User: The target is a DUF86 domain-containing protein from Saprospirales.

Target sequence: MDNKIKQSLFDIENSIETVGEFMKEVNSFDEYLKHKMLRRAIEREIEIIGEAMNRILRVYPDIKIPDARKIIATRNKIIHGYDEVDDVVIYVIATKHLKDLRDSISKL

Starting antibody Fv, numbered sequentially along each chain: VH: EVQLVESGGGLVQPGGSLRLSCAASGFTFSNYYMHWVRQAPGKGLEWVAVVYPRSGKTNYADSVKGRFTISADTSKNTAYLQMNSLRAEDTAVYYCSRLNFDLDSSLDYWGQGTLVTVSS VL: DIQMTQSPSSLSASVGDRVTITCRASQDISFGLAWYQQKPGKAPKLLIYSADTLQSGVPSRFSGSRSGTDFTLTISSLQPEDFATYYCQQADLFDPSLTFGQGTKVEIK

The structures and binding effects here all come from computation rather than measurement.

Are heavy Y to H at position 33 and F to K at position 101 predicted to make this binder stickier?

Reply: No, less sticky in the prediction. Heavy H33 keeps tyrosine's contacts with target D86 and V88, but K101 gives up phenylalanine's packing on target F29 and V88. A charged side chain probably suits that greasy patch poorly. Heavy S55 and K57 also lose target D86.

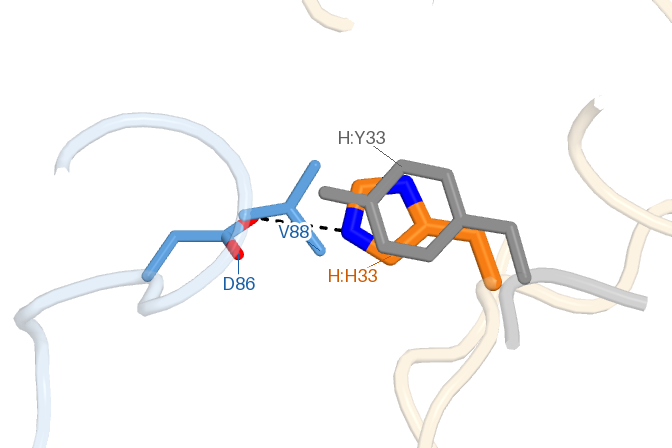
Heavy Y to H at position 33 near target D86 and V88, with old side chains gray, new ones orange and target residues blue. In every panel, a dashed line is a polar contact in that particular model; a bond that most other predictions lack is treated as absent in the text.

User: Evaluate heavy N to F at position 31 with F to M at position 101: better, worse or equivalent?

Reply: A worse binder, as modelled. Heavy F31 rests on target D30 and L33 but cannot make asparagine's hydrogen bond to D30. Heavy M101 keeps target F29 and V88 and adds Y91 and V92. The lost bond or lost ring at 101 may outweigh that reach.

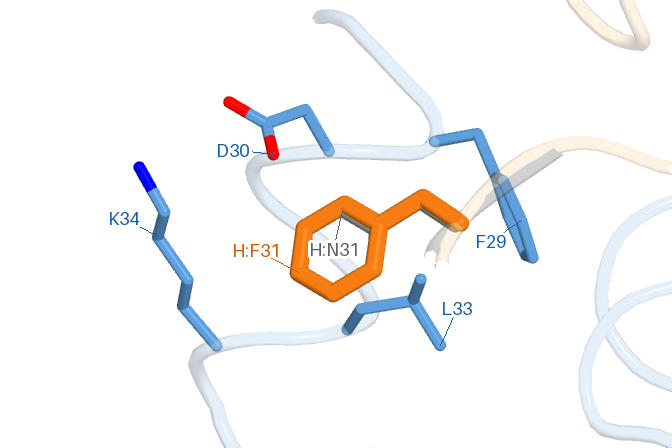
Heavy N to F at position 31, with target F29, D30 and L33.

User: With heavy R to Y at position 54 and F to R at position 101, is predicted binding better, worse or the same?

Reply: Far worse, and the variant cannot be placed reliably on the target. The replacements remove heavy R54's salt bridge to target D87 and F101's hydrophobic packing, and either could matter.

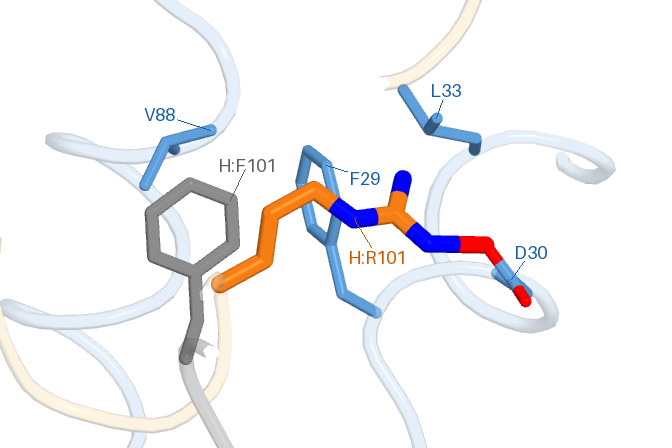
Heavy F to R at position 101, with target F29, L33 and V88.

User: Does heavy Y to R at position 52 with light F to Q at position 94 bind less well than the working design?

Reply: Yes, less well by prediction. Heavy R52 turns packing on target D86 into a salt bridge, but heavy S55 loses its bond there. Light Q94 hydrogen-bonds to target T74 and keeps V89 while leaving K70 and I93, perhaps a poor exchange for a nonpolar ring.

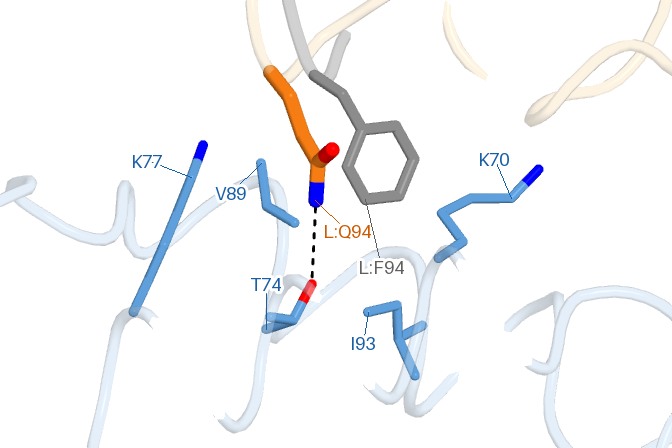
Light F to Q at position 94, with target K70, T74, V89 and I93.

User: Do heavy Y to S at position 33, heavy R to Y at position 54 and light S to T at position 30 make it stickier?

Reply: No, it is predicted to be far less sticky, with no trustworthy binding arrangement. Heavy S33 is probably too short to reach target D86 and V88 as tyrosine does, and the bridge to target D87 is again impossible. Light S30 only grazes the target to begin with.

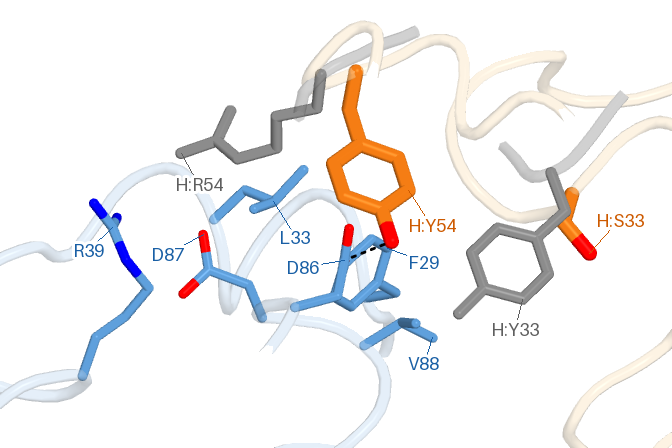
Heavy R to Y at position 54 and Y to S at position 33, near target D86, D87 and V88.

User: How do you rate heavy Y to N at position 52, heavy R to K at position 54 and light S to I at position 30?

Reply: Worse in predicted binding. Heavy N52 hydrogen-bonds to target D86 and light I30 leans on target K70. However, heavy K54 scarcely reaches arginine's partners, target L33 and D87, and heavy S55 and K57 let go of D86. Keeping the charge seems insufficient.

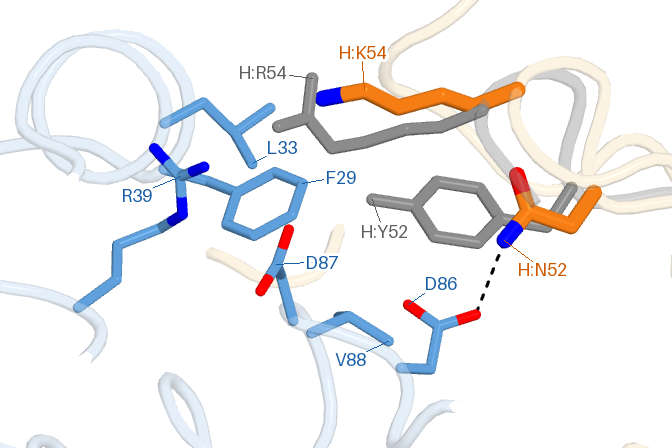
Heavy Y to N at position 52 and R to K at position 54, near target L33, D86 and D87.

User: Is heavy Y to R at position 33 with heavy R to K at position 54 and light L to P at position 93 better, worse or the same?

Reply: Worse, as computed. Heavy R33 forms a salt bridge with target D86 but loses V88, and may crowd out heavy S55 and K57, whose bonds to D86 vanish. Heavy K54 keeps target L33 without bridging to D87, while light P93 settles against target V92.

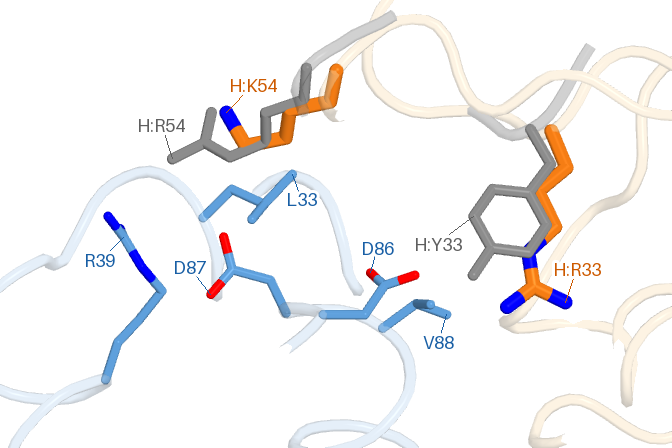
Heavy R to K at position 54 and Y to R at position 33, near target D86, D87 and V88.

User: Does heavy D to E at position 102 with light F to M at position 94 weaken binding?

Reply: No, it is predicted to bind better and becomes the working design. Flexible light M94 moves from target K70, V89 and I93 to A73, T74 and K77, bonding to K77 through its backbone. Heavy F101 gains target Y91. Heavy E102 loses aspartate's hydrogen bonds to target F29 and Y91, so the contacts explain the gain only partly.

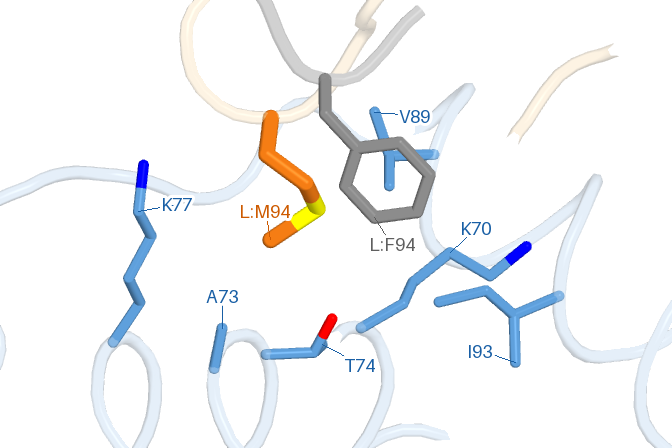
Light F to M at position 94, with target A73, T74 and K77.

User: Do heavy D to Y at position 104, heavy S to N at position 105 and light D to Y at position 28 add stickiness?

Reply: Yes, it is modelled as stickier, and all three carry forward. None of the old residues holds a steady contact in the preceding design. Now heavy Y104 lies against target K96 and light Y28 against target P66 and D67, plausibly because broad rings cover more surface. Light S30 gains hydrogen bonds to target D67 and K70, while heavy N105 makes no lasting contact.

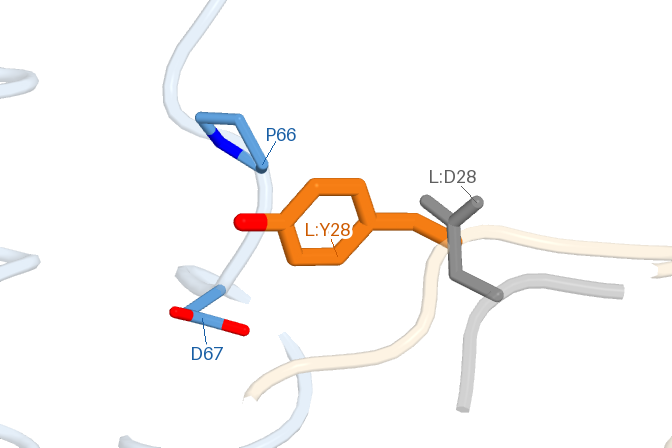
Light D to Y at position 28, with target P66 and D67.

User: Evaluate heavy K to Y at position 57 with F to I at position 101.

Reply: A far worse binder in the prediction. Heavy Y57 loses lysine's hydrogen bond to the backbone of target E84 and removes a positive charge beside an acidic loop. The smaller heavy I101 keeps target F29, V88 and Y91 but misses V92. Both may contribute.

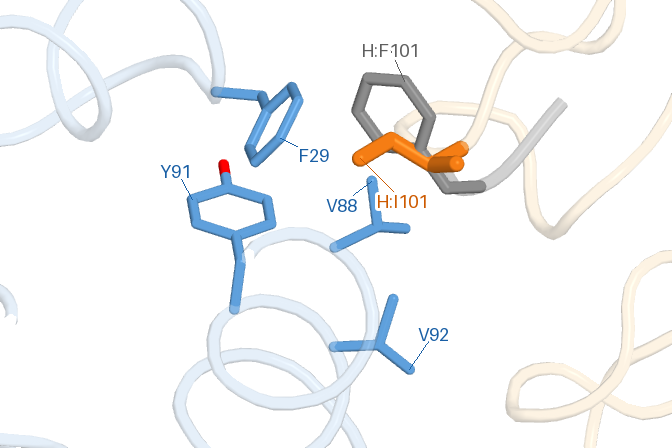
Heavy F to I at position 101, with target F29, V88, Y91 and V92.

User: Is heavy Y to F at position 33 with heavy Y to Q at position 104 and light F to W at position 31 better, worse or the same?

Reply: About the same, as modelled, so the working design stays. Lacking a hydroxyl, heavy F33 loses its bond to target D86, and heavy Q104 only brushes target K96. The larger light W31 adds target K70, V89 and I93 to V92 and H97, possibly compensating.

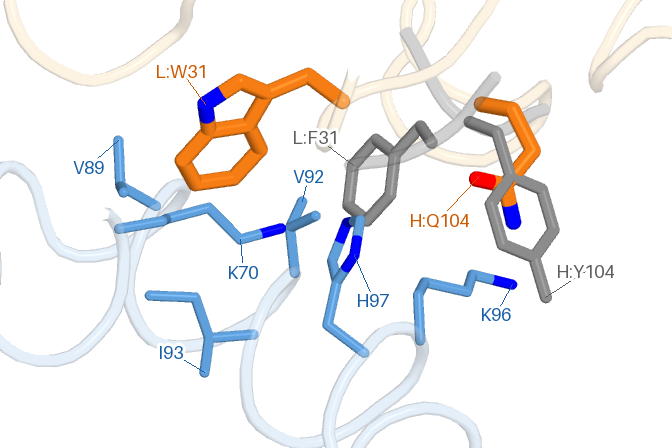
Light F to W at position 31 and heavy Y to Q at position 104, near target V92, K96 and H97.

User: Does heavy F to W at position 101 with Y to K at position 104 bind less well?

Reply: Yes, less well by prediction. Heavy W101 touches the same residues as phenylalanine despite its bulk. Heavy K104 trades packing on target K96 for a salt bridge with target D100, which may be worth less so near another lysine.

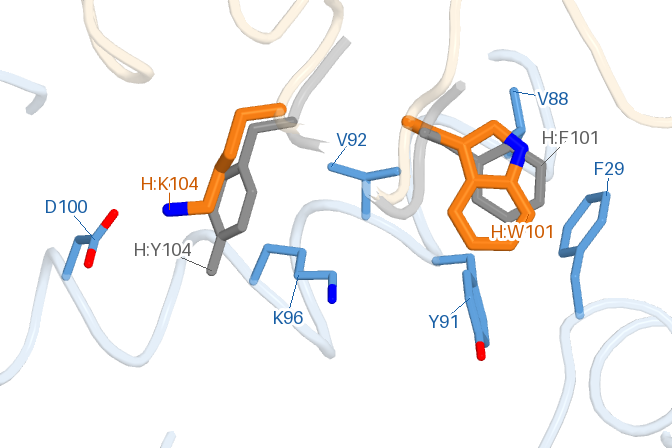
Heavy F to W at position 101 and Y to K at position 104, near target Y91, K96 and D100.

User: Do heavy N to W at position 31 and light M to Y at position 94 make it stickier?

Reply: No, predicted stickiness is about equal, and neither is kept. Heavy W31 exchanges the hydrogen bond to target D30 for packing on D30 and L33. Light Y94 leaves target T74 and K77 for D67, K70 and I93, and hydrogen-bonds to H97. These trades may cancel.

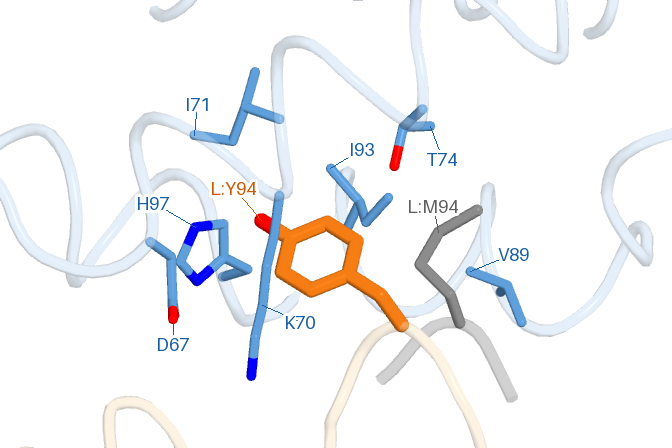
Light M to Y at position 94, with target D67, K70, I93 and H97.

User: How do you rate heavy K to H at position 57, heavy E to L at position 102 and light M to S at position 94?

Reply: Far worse in predicted binding, with the placement left uncertain. In the working design, heavy K57 holds target E84, heavy E102 now bridges to target K96, and light M94 rests on target T74 and K77. Removing both charges and shortening the methionine probably costs too much.

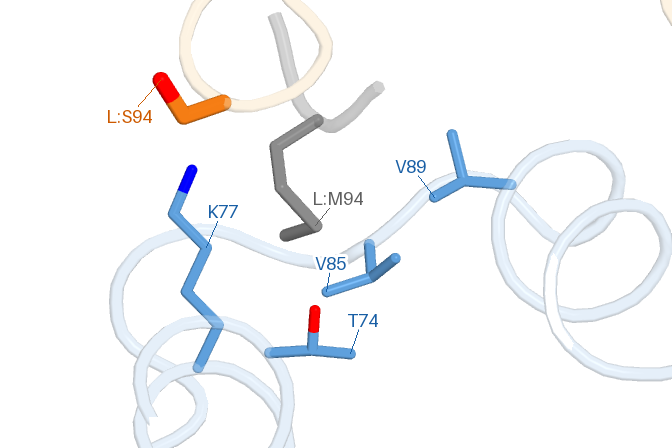
Light M to S at position 94, overlaid on the earlier design's pose near target T74 and K77.

User: Is heavy N to D at position 100 with E to A at position 102 better, worse or the same?

Reply: Far worse, as computed. Short, uncharged heavy A102 cannot keep the salt bridge to target K96, a likely cause. Heavy position 100 has no stable contact either way, though its new charge could act indirectly.

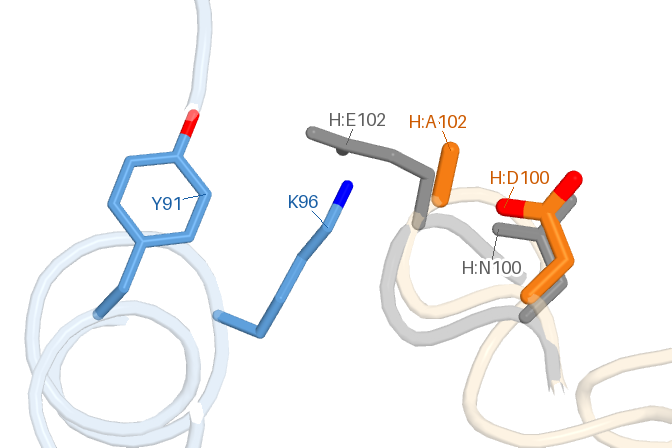
Heavy E to A at position 102 and N to D at position 100, with target Y91 and K96.

User: Does light M to F at position 94 with P to N at position 96 bind less well?

Reply: No, it is expected to bind better and becomes the working design. The restored light F94 leaves target T74 and K77 to nestle against D67, K70, I93 and H97. Light D92 gains a salt bridge to target K70, although heavy Y33 loses target D86. Light position 96 stays out of steady contact, but removing proline may let the loop settle differently.

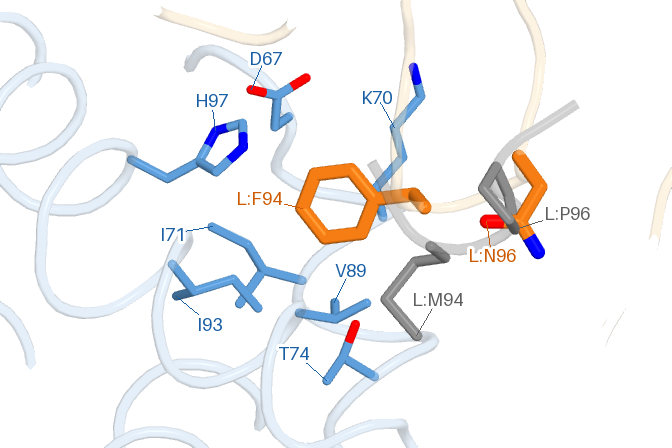
Light M to F at position 94 and P to N at position 96, near target K70, I93 and H97.

User: Do heavy K to R at position 57 and Y to E at position 104 make it stickier?

Reply: No, less sticky in the prediction. Heavy R57 keeps the salt bridge with target D86 and shifts its hydrogen bond from the backbone of target E84 to that of D83. Heavy E104 hardly meets target K96, where tyrosine packs, and heavy E102 loses its bridge there, perhaps because the neighboring acids interfere.

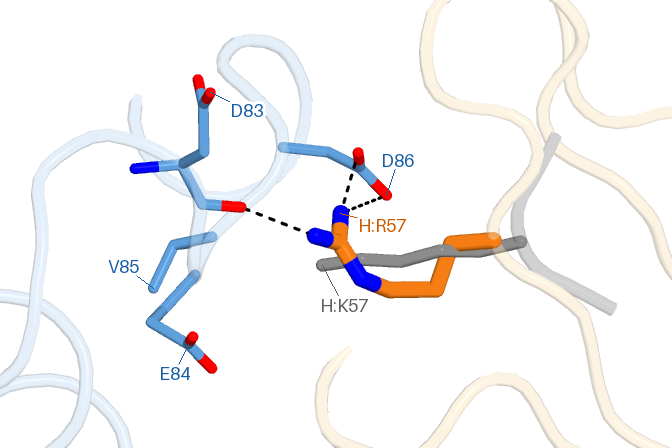
Heavy K to R at position 57, with target D83, E84 and D86.

User: Which design is best overall, and what does this target want?

Reply: The best carries heavy E102, Y104 and N105 with light Y28 and N96. It is predicted to bind far better than the start, with a confidently modelled interface.

Final sequence: VH: EVQLVESGGGLVQPGGSLRLSCAASGFTFSNYYMHWVRQAPGKGLEWVAVVYPRSGKTNYADSVKGRFTISADTSKNTAYLQMNSLRAEDTAVYYCSRLNFELYNSLDYWGQGTLVTVSS VL: DIQMTQSPSSLSASVGDRVTITCRASQYISFGLAWYQQKPGKAPKLLIYSADTLQSGVPSRFSGSRSGTDFTLTISSLQPEDFATYYCQQADLFDNSLTFGQGTKVEIK

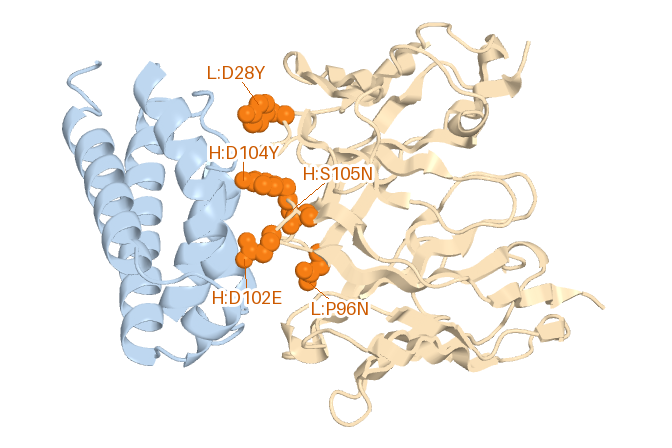
The final complex, with the target pale blue, the binder pale orange and side chains differing from the start as orange spheres.

Replacements always come in groups, so individual roles are inferred. The predictions favor phenylalanine at heavy 101 against target F29, V88, Y91 and V92, with heavy N31 bonding to target D30. Target D86 suits a hydroxyl at heavy 55 and a positive charge at heavy 57, flanked by rings at heavy 33 and 52. Target K96 suits glutamate at heavy 102 beside tyrosine at heavy 104. On the light chain, they favor aromatics at 28, 31 and 94 over target P66, V92, I93 and H97, with light D92 pairing with target K70.

They disfavor variants that replace heavy F101 or R54, remove the acid at heavy 102, swap heavy Y104 for a charged residue, add arginine at heavy 33 or 52, or put glutamine or serine at light 94.